Substitutions in a nanobody against general transcription factor 3C polypeptide 3

The nanobody covered a mostly helical surface of an arachnid general transcription factor 3C polypeptide 3, where exposed hydrophobic side chains lay among histidines and charged residues. All structures and binding effects described here came from computational prediction, and none was measured in an experiment.

Target sequence, possibly a single domain: MDQNEEYGEYMCILKEHPNDPFAIFCVGITFIHMACQKFATKRHFLTIQGFEFLVRYSKMKGENQETFYNIGRALHQLGIKDAAIHYYKKALFSSPLITGPERDIFDLRREIAYNLCLIYQASGAMDLVYMYSRKYIVV

Starting nanobody: QVQLQESGGGLVQPGGSLRLSCAASGSLSSFLIMGWYRQAPGKQRELVAAIYSDGSTEYADSVKGRFTISRDNAKNTVYLQMNSLKPEDTAVYYCTALRGGRLLMYWGQGTQVTVSS

Predicted starting complex, target first:
Amino acid sequence: MDQNEEYGEYMCILKEHPNDPFAIFCVGITFIHMACQKFATKRHFLTIQGFEFLVRYSKMKGENQETFYNIGRALHQLGIKDAAIHYYKKALFSSPLITGPERDIFDLRREIAYNLCLIYQASGAMDLVYMYSRKYIVV
Amino acid sequence: QVQLQESGGGLVQPGGSLRLSCAASGSLSSFLIMGWYRQAPGKQRELVAAIYSDGSTEYADSVKGRFTISRDNAKNTVYLQMNSLKPEDTAVYYCTALRGGRLLMYWGQGTQVTVSS
């Protein structure tokens, strides 16, 4: 399914369920992805509206580890690395959504730190790679 | 911490003009895109104009040719010149900014524009 068909599908879902956080998130990411294309039309509108949808998603789901990780990972996949770093760091300082005996399975701090290390390694910031690896990955 | 403050709204007759201003507490050079949304009562928020860091601009079809967005980096201010105003332009207008690199989004408090006889 190409981006235009995917966008149309999510917009149809939004018409029926205007407060569906999944649809809001997917529309936001689709706008930003379209803005990243070589021949994007109205790139500025796509970019700012896409981030407005991400802000809506964040307000609806709350400020927690999972929410910030989802945003960070999507931005990372799109190659928007400074924004991804920002949201990964917000996720690291957030509590996991799940508490109790299964918290360790659903705690995303190790995955978040690994993704931060990937970004910093690609930019040559090896002292940050060492710091995040030591603190969150290597036990 | 960035704060955006709108001003210049008010009551105006159809066909009139207003100039909205959005003053930023930080340097405008850190913003990738700045723009103006509007929200009429009972309607969804609508992006009407955006200006990119290189000065390029984009407009909603409903305001193209009537509205002009501009920025003055020395004054840390973004403007929306609104000409040939119509009753359907009545809304609260919000300044918004997207910081480059980290893609942080900031909003003003809004300024009311009312176009009525």

Residues are numbered sequentially along each chain, without an antibody numbering scheme. The binder's CDR2 loop lay against target residues K42 to F45, CDR1 and the framework met the helix around I48, and CDR3 reached across F51 toward A83 and H86. Each mutant was built on the current lead, initially the starting nanobody, and compared with it.

Mutant 1 combined S56N in CDR2 with L98V in CDR3. The serine had hydrogen-bonded to target H44, and the leucine had rested on target F51. Binding-wise, the variant was predicted to be impaired, and both substitutions were dropped. It had no reliable pose from which to read new contacts. Valine may have been too short to reach F51, or asparagine may have misplaced the hydrogen bond.

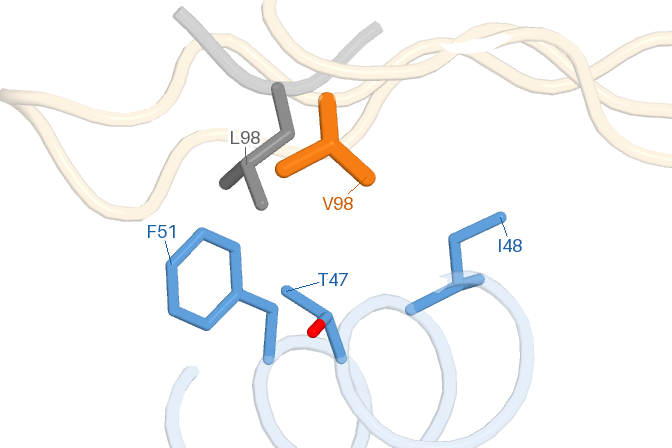
L98V near target T47, I48 and F51, with the old side chain in gray, the new one in orange and target residues in blue. Here and below, any dashes link polar atoms that lie close in one sampled model; the description keeps to bonds found in a majority of the models.

Mutant 2 carried G35L in CDR1 and E58L in CDR2. The glycine had only grazed target I48, while the glutamate had lain against target K42, H44 and F45 and hydrogen-bonded to the backbone of R43 through F45. This binder was predicted to underperform the current lead by far, and its placement was uncertain. A carboxylate can accept hydrogen bonds from exposed amides at the start of a helix, which a leucine side chain cannot do.

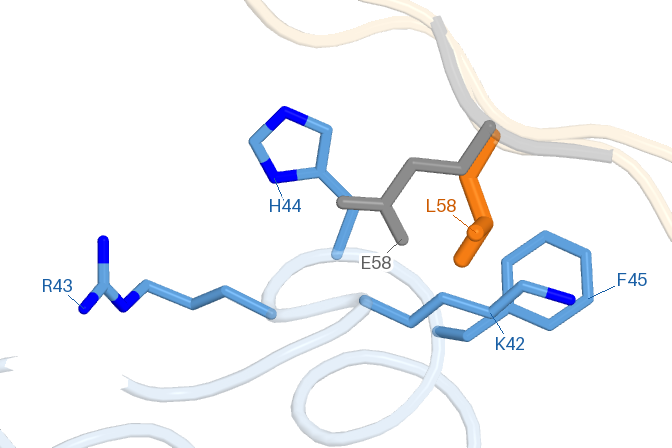
E58L, laid onto the earlier pose, beside target K42, R43, H44 and F45.

Mutant 3 paired S56G with T96S, changing the serine bonded to target H44 and a CDR3 threonine that touched target I48. Applied to the current lead, the pair strongly disfavored predicted binding. No dependable pose emerged, but removing a hydroxyl from one position and a methyl from the other could have weakened both contacts.

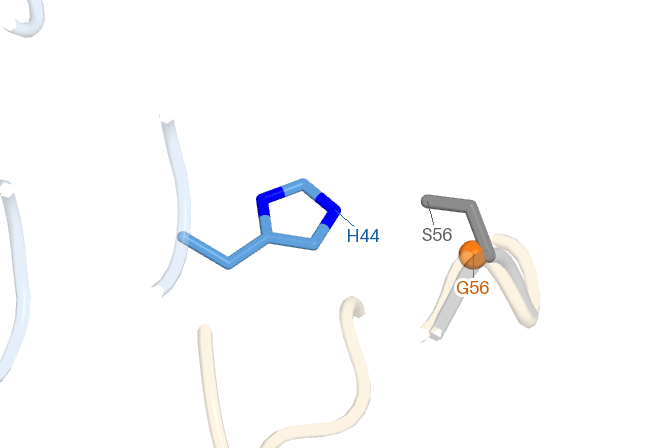
S56G, laid onto the earlier pose, beside target H44.

Mutant 4 introduced E58N and L103M. The glutamate had gripped the target backbone, and the CDR3 leucine had sat against target F51 and A83. The pair was likely a major setback for computed binding, with no trustworthy pose. Asparagine is polar but shorter than glutamate and uncharged, so polarity alone may not have sufficed.

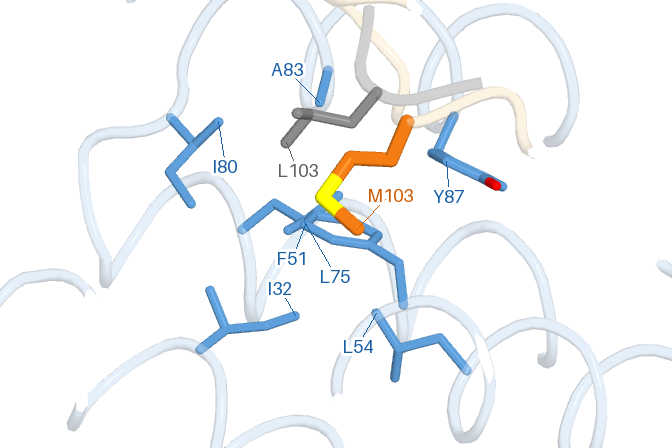
L103M, laid onto the earlier pose, among target residues including F51, L54, A83 and Y87.

Mutant 5 changed the same backbone-binding glutamate and F51-facing leucine with E58H and L103V. Predicted affinity fell sharply, and the binder could not be placed with confidence. A histidine ring probably could not reproduce the carboxylate's hydrogen bonds, and valine would have had less reach than leucine.

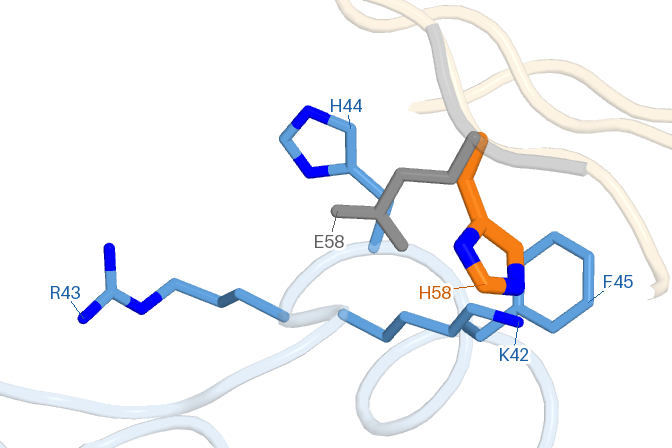
E58H, laid onto the earlier pose, beside target K42, R43, H44 and F45.

Mutant 6 made two CDR2 substitutions, A50W and Y52D, where the alanine had touched target F45 and the tyrosine target H44. In terms of modelled binding, the variant was severely impaired, and its pose was unresolved. Tryptophan may have overfilled the space beside F45, while aspartate would have brought a charge to the edge of the hydrophobic patch.

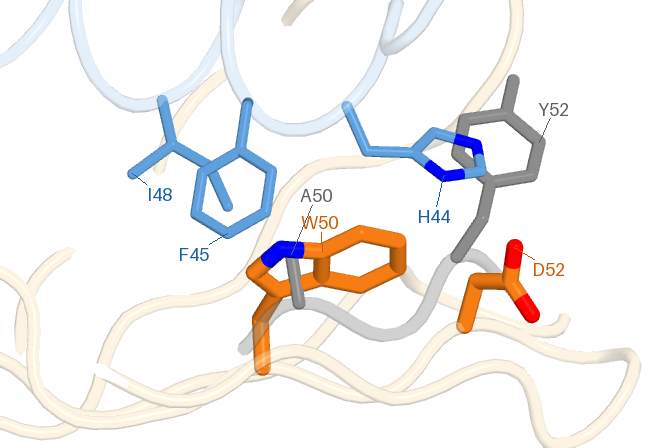
A50W and Y52D near target H44, F45 and I48.

Mutant 7 joined A50T to S56G, replacing the alanine against target F45 and the serine bonded to target H44. The binder was predicted to fall far short of the current lead and found no convincing pose. Both mutants containing S56G had now fared badly, consistent with a useful hydrogen bond, although threonine might also have crowded F45.

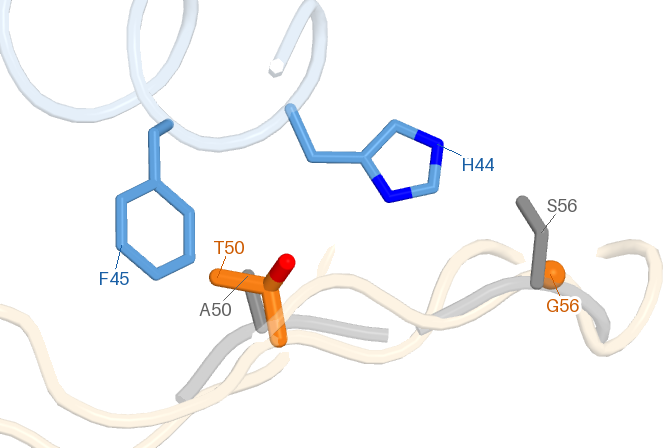
A50T and S56G near target H44 and F45.

Mutant 8 carried I33M in CDR1 and M105W in CDR3. The isoleucine had contacted target H44, T47 and I48, and the methionine target I48, E52 and V55. Together the substitutions heavily disfavored computed binding, leaving the pose in doubt. Both kept hydrophobic character, so shape was a plausible problem: a rigid indole cannot bend along a helix as methionine can.

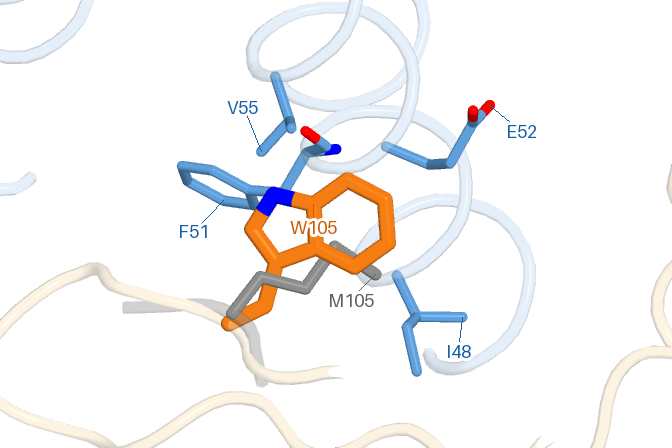
M105W, laid onto the earlier pose, near target I48, F51, E52 and V55.

Mutant 9 combined E58G with Y59F. Beside the glutamate that held the target backbone, the tyrosine had hydrogen-bonded to target K42 through its own main chain. The prediction marked this as a large setback, without a credible pose. Phenylalanine could in principle keep a main-chain bond, whereas glycine removed the carboxylate altogether.

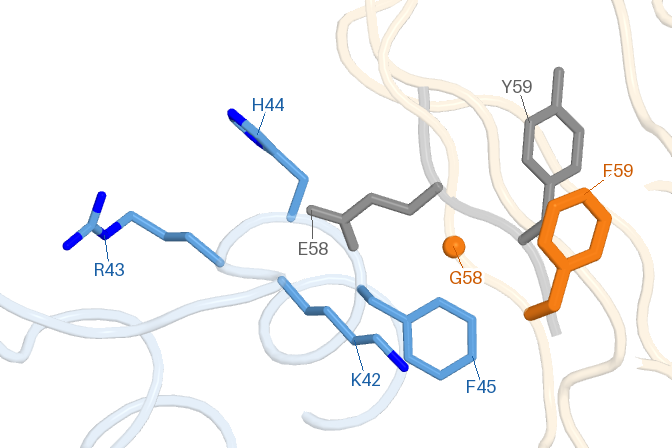
E58G and Y59F near target K42, R43, H44 and F45.

Mutant 10 placed L98F and M105W in CDR3, where the leucine had met target F51 and the methionine target I48, E52 and V55. Expected affinity dropped steeply, and no pose was well supported. Two larger rings may have been too much for this stretch of helix.

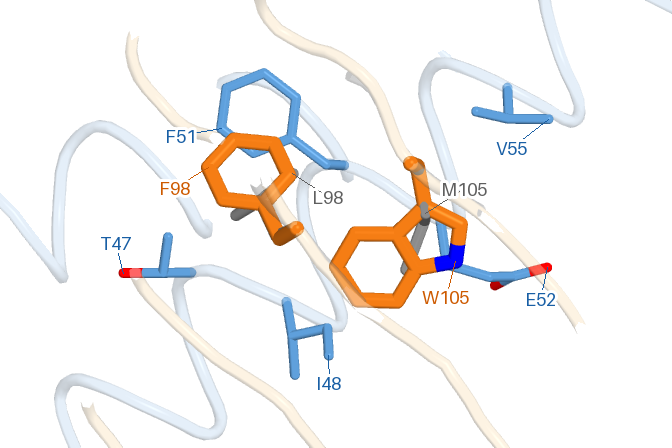
M105W and L98F, laid onto the earlier pose, near target T47, I48, F51, E52 and V55.

Mutant 11 brought E58V and Y59K to the pair of residues bonded to the target's K42 to F45 segment. As for binding, the variant was predicted to be badly impaired, with an uncertain placement. Valine offered no side-chain hydrogen bonds, and the lysine may have been unwelcome near the positive K42 and R43 of the target.

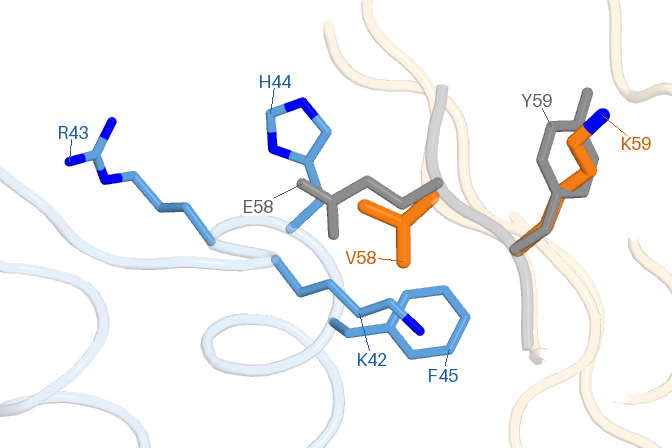
E58V and Y59K, laid onto the earlier pose, near target K42, R43, H44 and F45.

Mutant 12 used A50N and E58T, altering two residues that had both touched target F45. This binder trailed far behind the current lead in predicted binding and had no settled pose. Threonine was probably too short to reach the target backbone, and asparagine put a polar amide beside an aromatic ring.

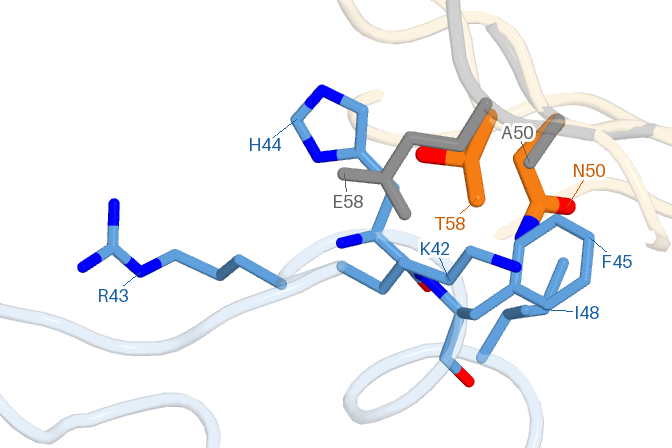
E58T and A50N, laid onto the earlier pose, near target K42 to F45 and I48.

Mutant 13 paired E58M with L98K, replacing the backbone-binding glutamate and the leucine on target F51. On the current lead, these strongly disfavored modelled binding, and the pose was again unreliable. Methionine had roughly glutamate's length without its carboxylate, and lysine brought charge to a hydrophobic contact. Every E58 replacement had fared badly, suggesting that the carboxylate mattered, though none was made alone.

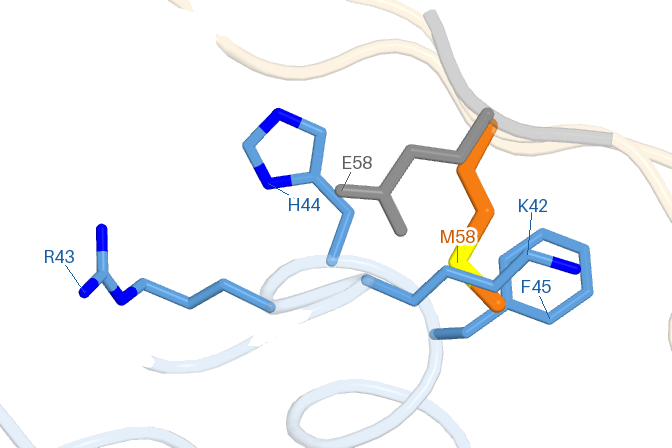
E58M, laid onto the earlier pose, beside target K42, R43, H44 and F45.

Mutant 14 combined Y52S in CDR2 with G101E in CDR3. The tyrosine had leaned on target H44, and the glycine had just brushed target D82 and A83. The pair was likely a large improvement in computed binding, and both were carried into the new lead.

Binder S52 still touched H44, while binder E101 only skimmed D82, A83 and H86. Elsewhere, framework Y37 gained contact with target I48 and a hydrogen bond to target E52, and binder L98 also reached I48. Binder A60 lost target F45, and binder M105 lost I48. A small, neutral residue beside H44 may have let the nanobody settle differently, but the local contacts did not explain the gain or show which substitution produced it.

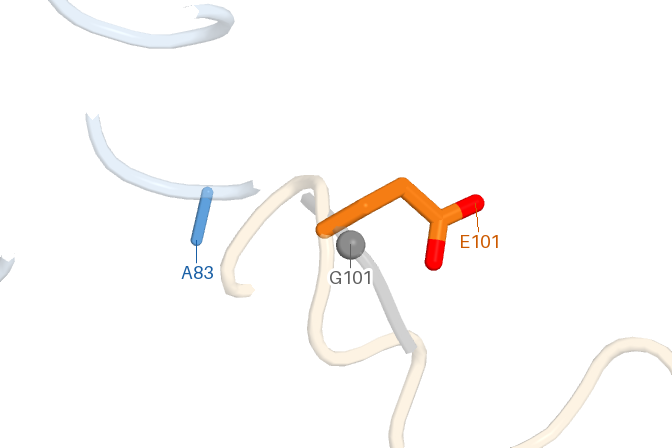
G101E near target A83, with the old binder laid onto the new pose.

Mutant 15 introduced S52V and L104Y, where the serine had touched target H44 and the CDR3 leucine had lain at the fringe of target F51. Predicted affinity went down, and the lead was retained. Valine kept the H44 contact, and tyrosine only grazed target V55, which binder L103 now touched. Binder L47, L98 and R102 lost their contacts with target Q49, I48 and H86, respectively. The added bulk may have shifted the binder without earning much packing of its own.

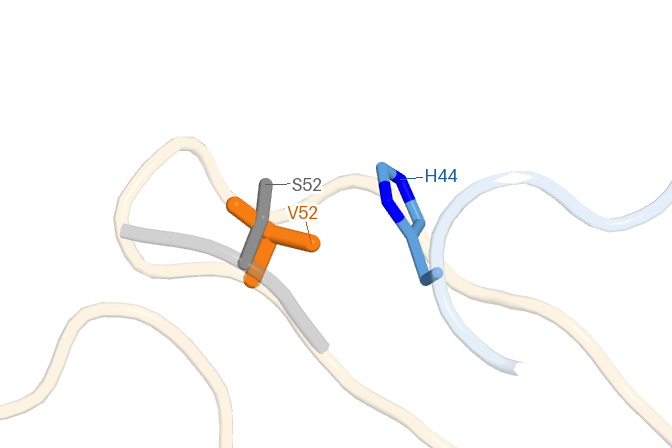
S52V beside target H44.

Mutant 16 made E101Q and L103Y in CDR3. The glutamate had hovered near target D82, A83 and H86, and in this lead the leucine lay against target F51, L54 and Y87. Binding-wise, the variant was predicted to be improved, and it became the current lead.

Binder Q101 and R102 now rested on target D82, and binder Y103 spanned target T47, F51 and I80. Removing a negative charge near D82 plausibly eased repulsion, and the ring may have suited the surface around F51, though neither effect was isolated. Binder A60 regained target F45. Against this, the binder lost the Y37 hydrogen bond, the D61 salt bridge to target K42 and an R102 backbone bond to target Y87, and its R45 approached the like-charged R56 of the target.

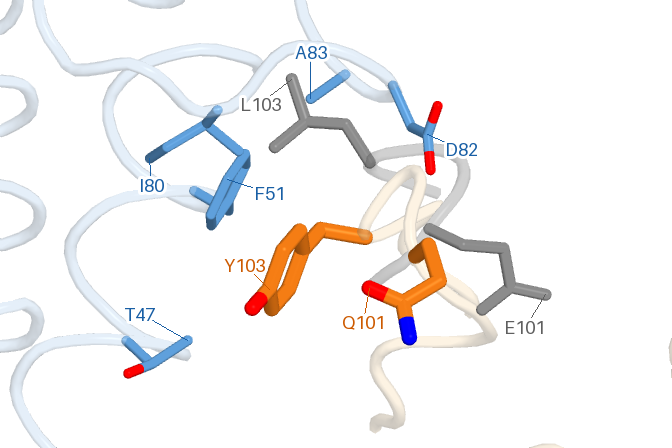
L103Y and E101Q near target T47, F51, I80, D82 and A83, with the old binder laid onto the new pose.

Mutant 17 removed two hydroxyls with Y59F and Y103F. In the current lead, Y59 had made only glancing contact with target K42 and F45, while Y103 covered target T47, F51 and I80. This binder was predicted to underperform the lead by a wide margin and was set aside.

Binder F59 made a main-chain hydrogen bond to K42, and the D61 salt bridge returned. Binder F103 kept F51 and I80 but traded T47 for D82 and A83, while binder L98 lost T47 and I48 and binder A60 lost F45. The lost hydrophobic packing may have outweighed the recovered polar bonds, although the contacts did not reveal why either hydroxyl would matter.

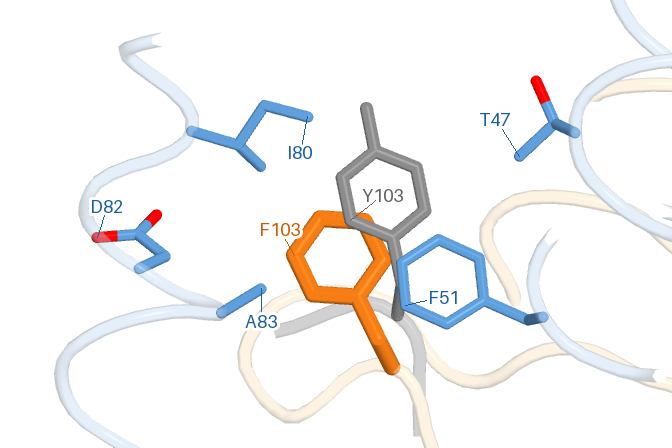
Y103F near target T47, F51, I80, D82 and A83.

Mutant 18 carried A50V and Y103R, replacing the alanine on target F45 and the tyrosine across target T47, F51 and I80. Applied to the current lead, the pair disfavored predicted binding and was not kept.

Valine touched both H44 and F45, but arginine left the tyrosine's site and merely brushed target Y87. Binder L98 again lost T47 and I48. Binder L32 gained target I80, the Y59 and D61 bonds to target K42 returned, and binder R45 drew away from target R56. As with mutant 17, better electrostatics apparently did not make up for poorer packing along the helix.

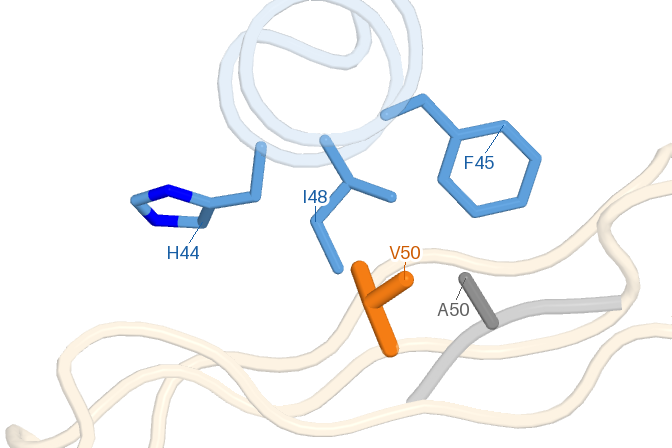
A50V near target H44, F45 and I48.

The best design overall was mutant 16, which differed from the start by Y52S, G101Q and L103Y. It had a confidently modelled interface and was predicted to bind far better than the starting nanobody.

Final sequence: QVQLQESGGGLVQPGGSLRLSCAASGSLSSFLIMGWYRQAPGKQRELVAAISSDGSTEYADSVKGRFTISRDNAKNTVYLQMNSLKPEDTAVYYCTALRGQRYLMYWGQGTQVTVSS

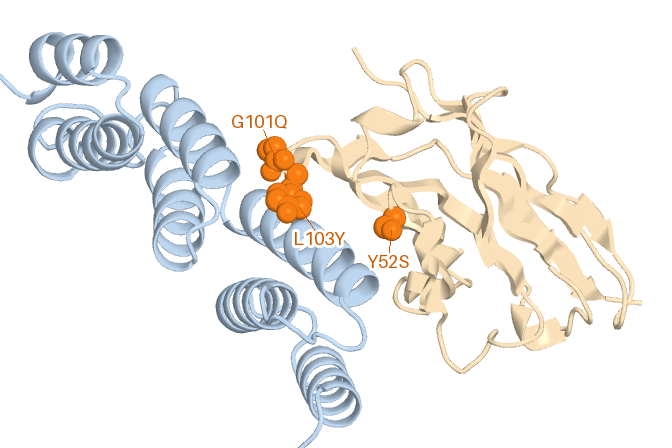
The whole final complex, with the target in pale blue, the binder in pale orange and side chains that differ from the start as orange spheres.

Because substitutions always came in pairs, the lessons for single positions remained inferences. At the start of the target helix, the predictions favored binder E58 to hydrogen-bond with the backbone of R43 through F45, serines at binder positions 52 and 56 beside H44, and a small alanine at 50 against F45. Along target T47, I48 and F51, they favored the aliphatic binder residues I33, L47, L98 and M105, joined by tyrosine at 103 reaching toward I80. Near target D82, they favored a neutral, polar glutamine at 101 alongside binder R102. They disfavored designs that gave up the E58 carboxylate, enlarged position 50 or 105, put a charge at 98 or 103, or regained peripheral salt bridges while losing packing on the central helix.